Mutating a minibinder against an MmcQ/YjbR family protein

A phenylalanine sits in a loop of the target, a bacterial MmcQ/YjbR family DNA-binding protein, and several side chains of a 93-residue minibinder gather around its ring. The structures and outcomes here are computed predictions, plausible but untested by experiment.

Target sequence: MNIEEFRAYCLSFKGVYEKMPFSGVADKYSRDVLCFYVADKWFCFVNIEVFDFCCLKCQPEESGELQAGYIGIKPGWHMNKKYWISIYFNQDVPDIMIKELVGKSYEIVVRSLSKKEREKLTSDDD

Starting binder: MKKFDLEKAKAIAKFLFKEFNLKENSPVEVDLDRAILKIEEPDEEDEDDGILLVVFVNPDTGGYLLFQDDEDNISLYQLTIDDNLNVSFRKIQ

A model of the two together, with the target as the first chain:
Amino acid sequence: MNIEEFRAYCLSFKGVYEKMPFSGVADKYSRDVLCFYVADKWFCFVNIEVFDFCCLKCQPEESGELQAGYIGIKPGWHMNKKYWISIYFNQDVPDIMIKELVGKSYEIVVRSLSKKEREKLTSDDD
Amino acid sequence: MKKFDLEKAKAIAKFLFKEFNLKENSPVEVDLDRAILKIEEPDEEDEDDGILLVVFVNPDTGGYLLFQDDEDNISLYQLTIDDNLNVSFRKIQ
């Protein structure tokens, strides 16, 4: 899976948009971080120049098992390690599993939204 | 780094400790070369949880604060630091 395929997959979820909130910072790596949002909340981010790993939300009870089971799964980069994991591309995590985990991260964020925010997502279908 | 130095890092950290009422012994990590400052206040029962602040410094404008609370609520602030090392911030997300 390449960056273009990964980006397209993340954007395929309802209400998702992308931003580069750190494009003005001094650190070169951080400038190239692309964040995927739903209702102004992050659910995934990736470095578009390096394409080394994506970072996404995970249920706390699953995080430890995933990190223990896969070399390519590490604690979230610059994120709360209880709720975020980093998943390295082109290692021991199959692309289909990476996509599944992206979808789970999106669902975690959507379930955390207020009634008003969830209704706004449903209305945009109309 | 022409603008990000230890004095600026200390000023930002002092401001954040006061503003977010952080525990005095919270670890502070500073990377002067990458212009990144991190403060982590771990939960006493779960060291993988807690409050996390990451500042990505911009030499021209001050920088950005990524704030994550113990319920994984994420906020992004724009930071400003002046020549007298006064720090201020404004929520942008």
């Amino acid at each position: 899976m390449n960056i273009e395929e990964f980006r397209a997959y993340c954007l395929s979820f309802k209400g998702v948009y992308e931003k580069m909130p750190f494009s003005g910072v001094a650190d070169k790596y951080s400038r190239d971080v692309l964040c995927f949002y739903v209702a102004d909340k992050w659910f995934c981010f990736v470095n578009i120049e390096v394409f080394d790993f994506c970072c996404l939300k995970c249920q706390p009870e699953e995080s430890g098992e995933l990190q223990a089971g896969y070399i390519g799964i590490k604690p979230g980069w610059h994120m709360n390690k209880k709720y975020w994991i980093s998943i390295y591309f082109n290692q021991d995590v199959p692309d289909i599993m990476i996509k599944e985990l992206v979808g789970k991260s999106y669902e975690i964020v959507v379930r955390s939204l207020s009634k008003k925010e969830r209704e706004k997502l449903t209305s945009d279908d109309d | 780094m022409k603008k990000f130095d230890l004095e600026k890092a200390k000023a930002i950290a002092k401001f954040l400790f006061k503003e977010f009422n952080l525990k005095e012994n919270s670890p502070v990590e500073v990377d002067l070369d990458r212009a990144i400052l991190k403060i982590e206040e771990p939960d006493e029962e779960d060291e993988d949880d807690g409050i996390l602040l990451v500042v990505f410094v911009n030499p021209d404008t001050g920088g950005y604060l990524l704030f994550q609370d113990d319920e994984d609520n994420i906020s992004l602030y724009q930071l400003t630091i002046d020549d007298n090392l006064n720090v201020s911030f404004r929520k942008i997300q």

That phenylalanine, F22, forms a hydrophobic patch on the target with V25, near the acidic D27. The target also offers W42, K57 and W84 on strands, and a loop running from W77 to Y83. Each round mutates the incumbent, the best binder so far, and is judged against it.

Round 1 tries N58G+E71D, which scores about the same and is not kept. Loop residue N58 gives up its hydrogen bond to the backbone of target G24, while position 71 only grazes target Y83 either way. Binder D70 gains a backbone hydrogen bond to that tyrosine, perhaps compensating.

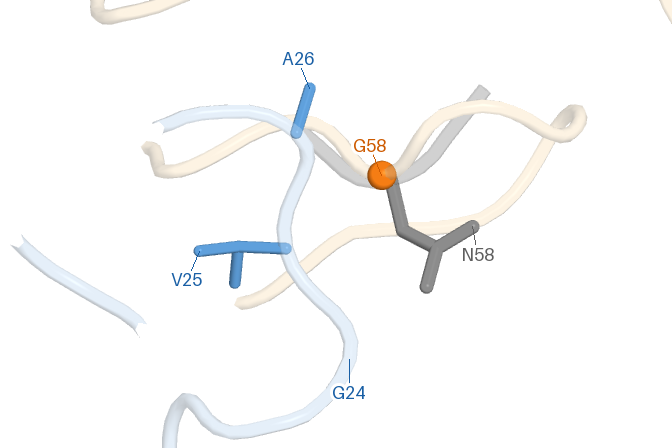
N58G beside target G24, V25 and A26, with the old side chain gray, the new one orange and target residues blue. Only one of the repeated predictions is pictured each time, with dashes for its possible hydrogen bonds; the text follows the consensus of the predictions, so the two can differ.

In round 2, L66G gives a predicted loss. L66, on strand 4, rests against target W42, and the model cannot place the glycine replacement with confidence. Glycine offers no hydrophobic side chain and suits strands poorly, and either could matter.

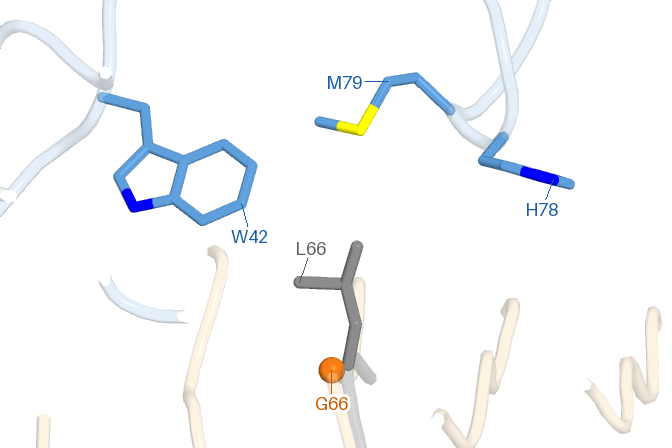
L66G with target W42, H78 and M79.

Round 3 brings K38R+D49N, which outperforms in silico and becomes the incumbent. Loop residue N49 still hydrogen-bonds to target N80 and lies against K82, though the salt bridge is gone. R38 on strand 2, like the lysine, only brushes target H78. Elsewhere, binder D70 gains a backbone hydrogen bond to target Y83, and binder I74 reaches target W42. Neither mutation can be credited alone.

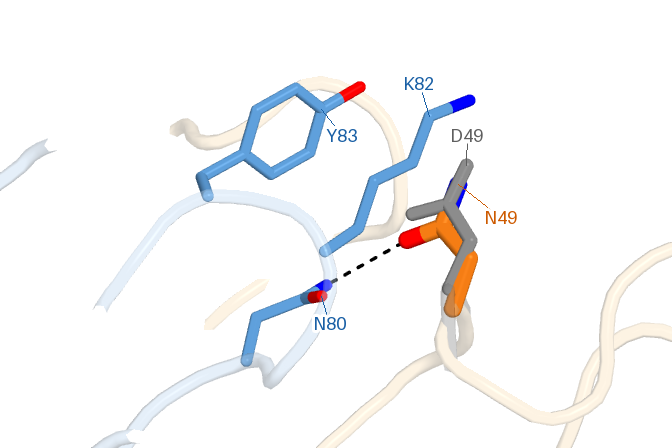
D49N with target N80, K82 and Y83.

N58H, in round 4, is a predicted gain and is kept. The histidine leans on target G24 where asparagine made a hydrogen bond, and binder P59 now meets target V25. Closer packing along this target loop seems worth more than the polar bond.

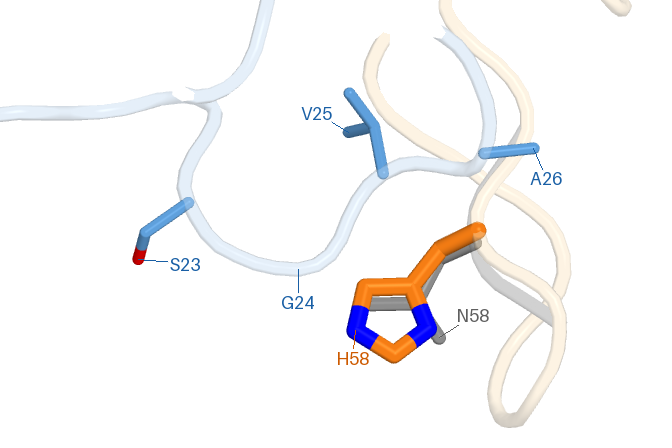
N58H beside target S23, G24, V25 and A26.

Round 5 tests D70F, which is predicted to destabilize the complex. This loop position loses its backbone bond to target Y83, and the ring finds no lasting partner. The binder gains contacts with target F22 and S23 but loses others with H78 and N80, suggesting an unfavorable shift across the site.

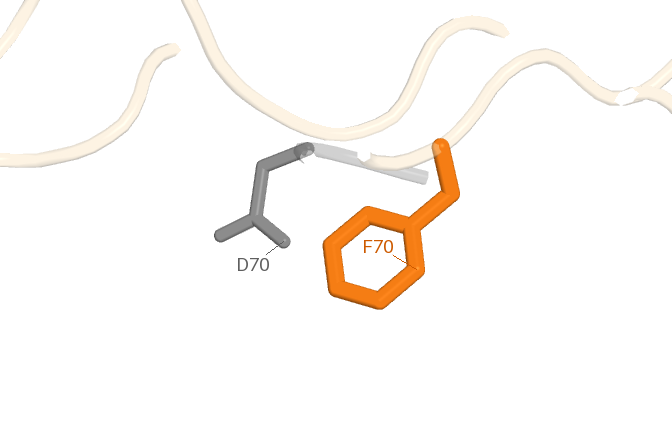
D70F, with the old binder laid onto the new pose and no target residue near enough to draw.

In round 6, L52Y+G62F is inferior by the score. On strand 3, L52 lies against target M79, whereas tyrosine meets target N80 instead. Loop position 62 has no settled target contact before or after. The tyrosine may be too bulky, though replacing a loop glycine could also strain the binder.

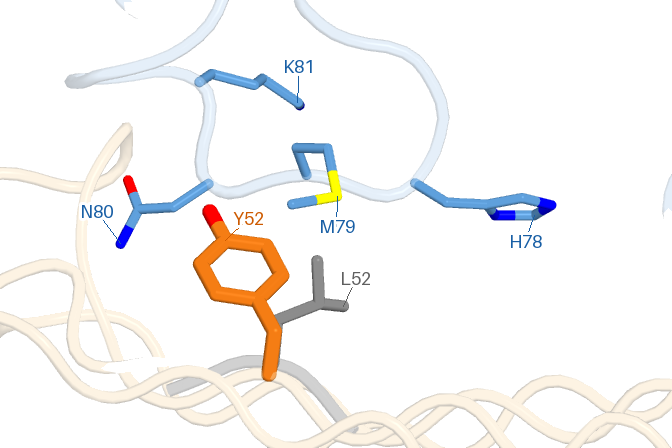
L52Y with target H78, M79, N80 and K81.

Round 7 combines L52M+V54L+V57L+P59Y and underperforms in silico. M52 moves from target M79 to H78, which L54 also touches, and binder F56 loses its hold on that histidine, possibly through crowding. L57 preserves the main-chain bond to target A26. Y59 trades packing on target V25 for a hydrogen bond to target R31, which does not rescue the set.

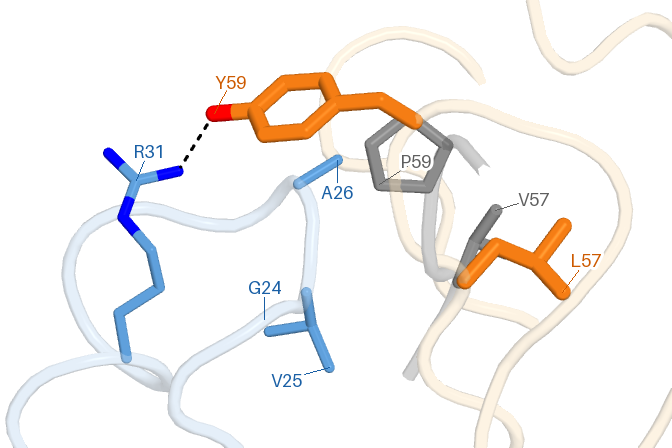
P59Y and V57L with target G24, V25, A26 and R31.

R34T+L66F, in round 8, produces a large predicted loss. Loop residue T34 still touches target D27 but cannot make arginine's salt bridge. F66 reaches target M79 as well as W42, yet binder Y64 and L76 both come off target F22. The larger ring may prop the sheet away from that patch, but its effect cannot be separated from the lost charge.

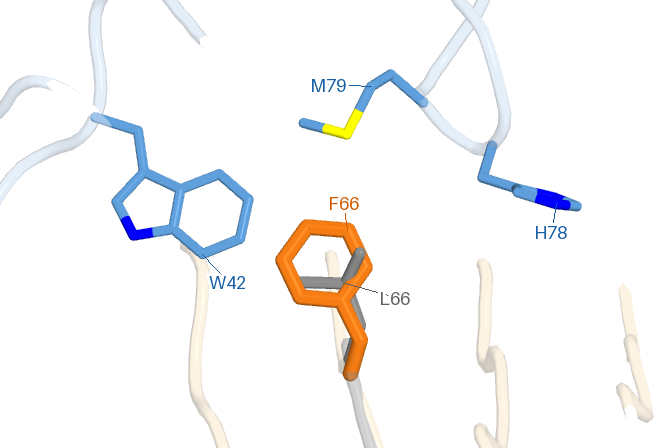
L66F with target W42, H78 and M79.

Round 9 makes D48N, leaving the score essentially unchanged and the incumbent in place. This loop residue bonds to target K82 backbone to backbone, which asparagine does equally well.

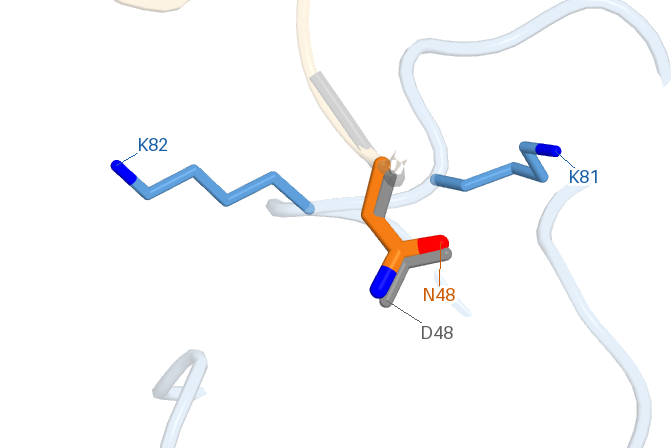
D48N beside target K81 and K82.

In round 10, D48N+L52V+V57A+Y64I is predicted to stabilize the complex, and all four are carried forward. N48 and A57 retain their main-chain bonds to target K82 and A26. I64 on strand 4 covers target F22 and V25 as tyrosine did, while the smaller V52 leaves target M79. Binder L76 gains target P21, and H58 takes over from P59 against target V25. Since D48N alone was neutral, the three smaller side chains may be letting the sheet settle better.

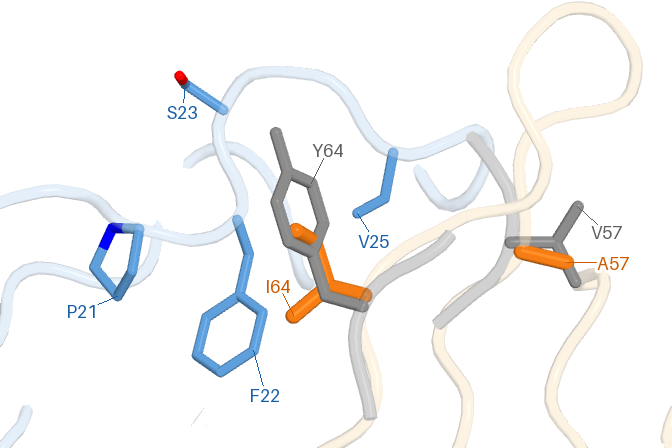
Y64I and V57A with target P21, F22, S23 and V25.

Round 11 tries D72F, a predicted loss. On strand 5, D72 forms a salt bridge with target K57 and a hydrogen bond with target W84. Phenylalanine keeps the packing on target Y83 and makes a backbone bond to K57, but forfeits both of those polar interactions. This spot appears to want the carboxylate.

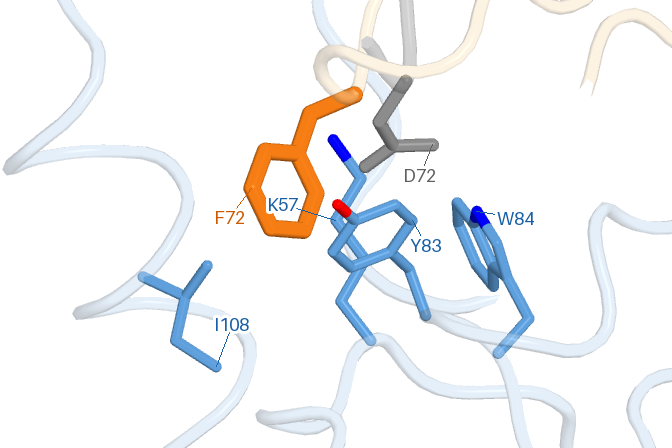
D72F among target K57, Y83, W84 and I108.

With I36L+F56I, round 12 is far inferior by the score. F56 on strand 3 spans target F22, V25, S30 and H78, and isoleucine falls short of the histidine. Binder Q68 also loses its bond to that histidine's backbone, and L36 on strand 2 largely withdraws from target D27. The ring probably matters as a bridge between the two target loops, though either mutation could contribute.

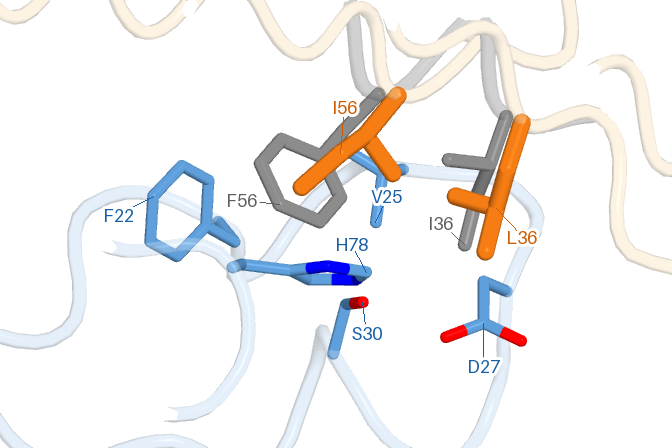
F56I and I36L with target F22, V25, D27, S30 and H78.

Round 13 introduces D46W+F56M+H58T+D72Y, which underperforms in silico. W46 loses a loop salt bridge to target K82, and Y72 loses the salt bridge to target K57 and the bond to W84. M56 holds target F22 and V25 but not S30 or H78, while T58 stays on V25. Backbone bonds from binder N48 and D70 also go, so the blame cannot be assigned to one mutation.

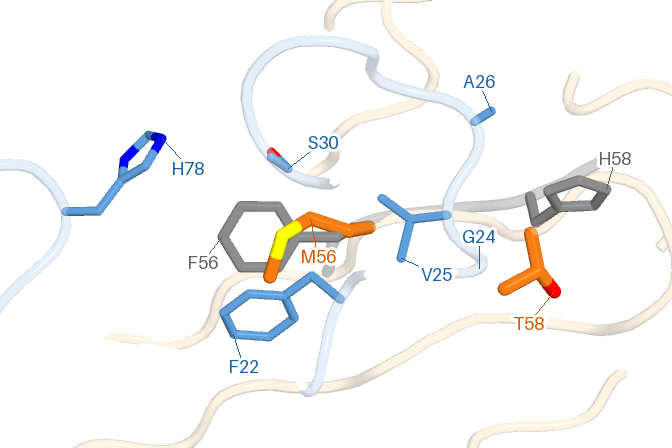
F56M and H58T with target F22, G24, V25, A26, S30 and H78.

A57S, in round 14, scores level with the incumbent and is set aside. The bond to target A26 uses the main chain and survives, while binder I64 slips off target V25 at no evident cost.

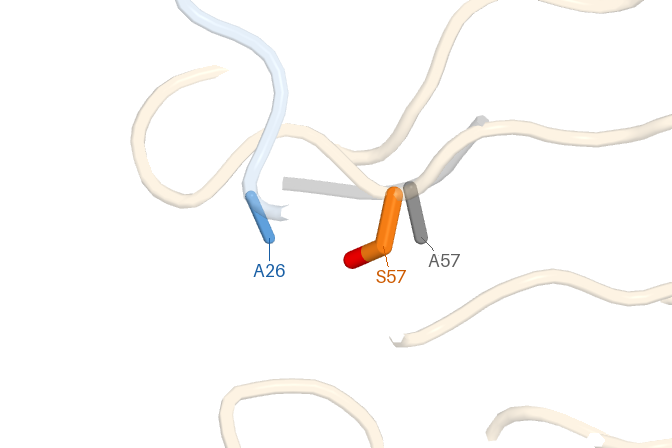
A57S beside target A26.

Round 15 tests R34H, with no appreciable predicted change, so arginine stays. Histidine lies against target D27 without the salt bridge, as binder P59 gains target A26 and binder H58 leaves target V25. The bridge therefore looks dispensable, which casts more suspicion on L66F in round 8 without proving the case.

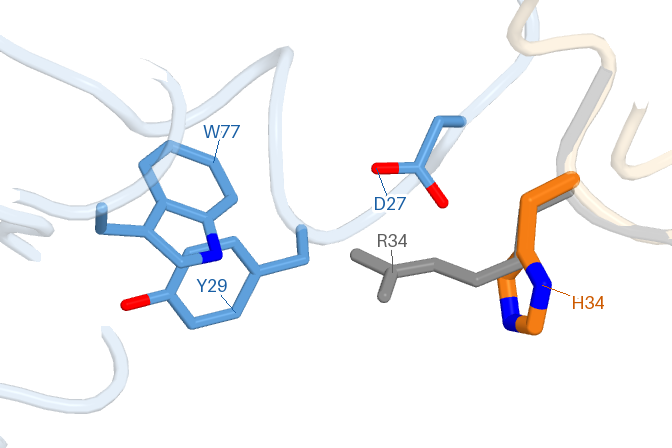
R34H with target D27, Y29 and W77.

In round 16, M1G+G50A is superior by the score and becomes the incumbent. Position 1 makes no stable target contact, and A50 keeps glycine's backbone bond to target N80. Binder R38 no longer sits near the like charge of target K81, and binder P59 gains target A26, though Q68 loses its bond to target H78. Less repulsion or a firmer strand 3 might explain the gain, but the mutated residues' own contacts do not.

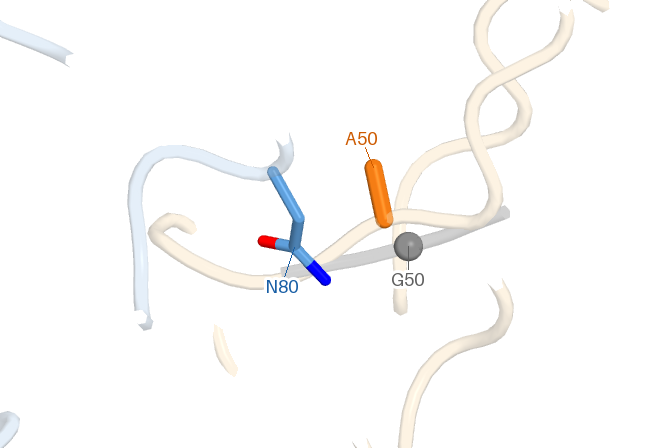
G50A beside target N80.

Round 17 pairs I36S+N48E and is predicted to destabilize the complex. Serine gives up isoleucine's packing on target D27, and E48 loses the main-chain bond to target K82, only skimming that loop despite its lysines. Binder D70 also loses its bond to target Y83. Either mutation could be responsible.

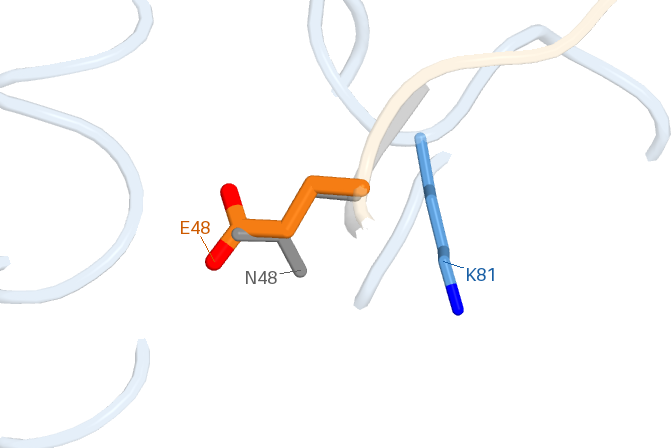
N48E beside target K81.

The best design is the one from round 16, a large predicted gain over the start. It carries M1G+K38R+D48N+D49N+G50A+L52V+V57A+N58H+Y64I.

Final binder: GKKFDLEKAKAIAKFLFKEFNLKENSPVEVDLDRAILRIEEPDEEDENNAIVLVVFAHPDTGGILLFQDDEDNISLYQLTIDDNLNVSFRKIQ

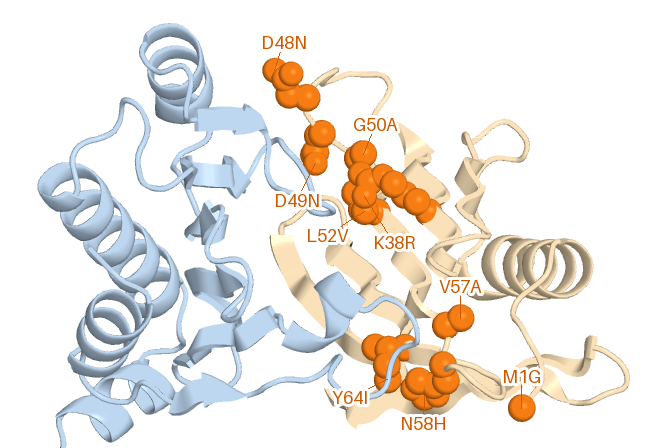
The final complex, with the target pale blue, the binder pale orange and side chains that differ from the start as orange spheres.

The predictions favor a binder sheet with a hydrophobic face of modest bulk. An aromatic F56 spans target F22, V25, S30 and H78, while aliphatic I64, L66, I74 and L76 together cover target F22, W42, M79 and W84. At the rim, they favor an acid at 72 for target K57 and W84, and retain I36 against target D27 and D46 against target K82.

Backbone hydrogen bonds from binder positions 48, 50, 57 and 70 hold target K82, N80, A26 and Y83, respectively. Aspartate or asparagine serves at 48, alanine or serine at 57, and histidine does best among the residues tried at 58. The predictions argue against glycine at 66 and aromatics at 70 or 72. Less certainly, since these came in combinations, they also disfavor enlarging 52 or 66, replacing I36, and removing the ring at 56.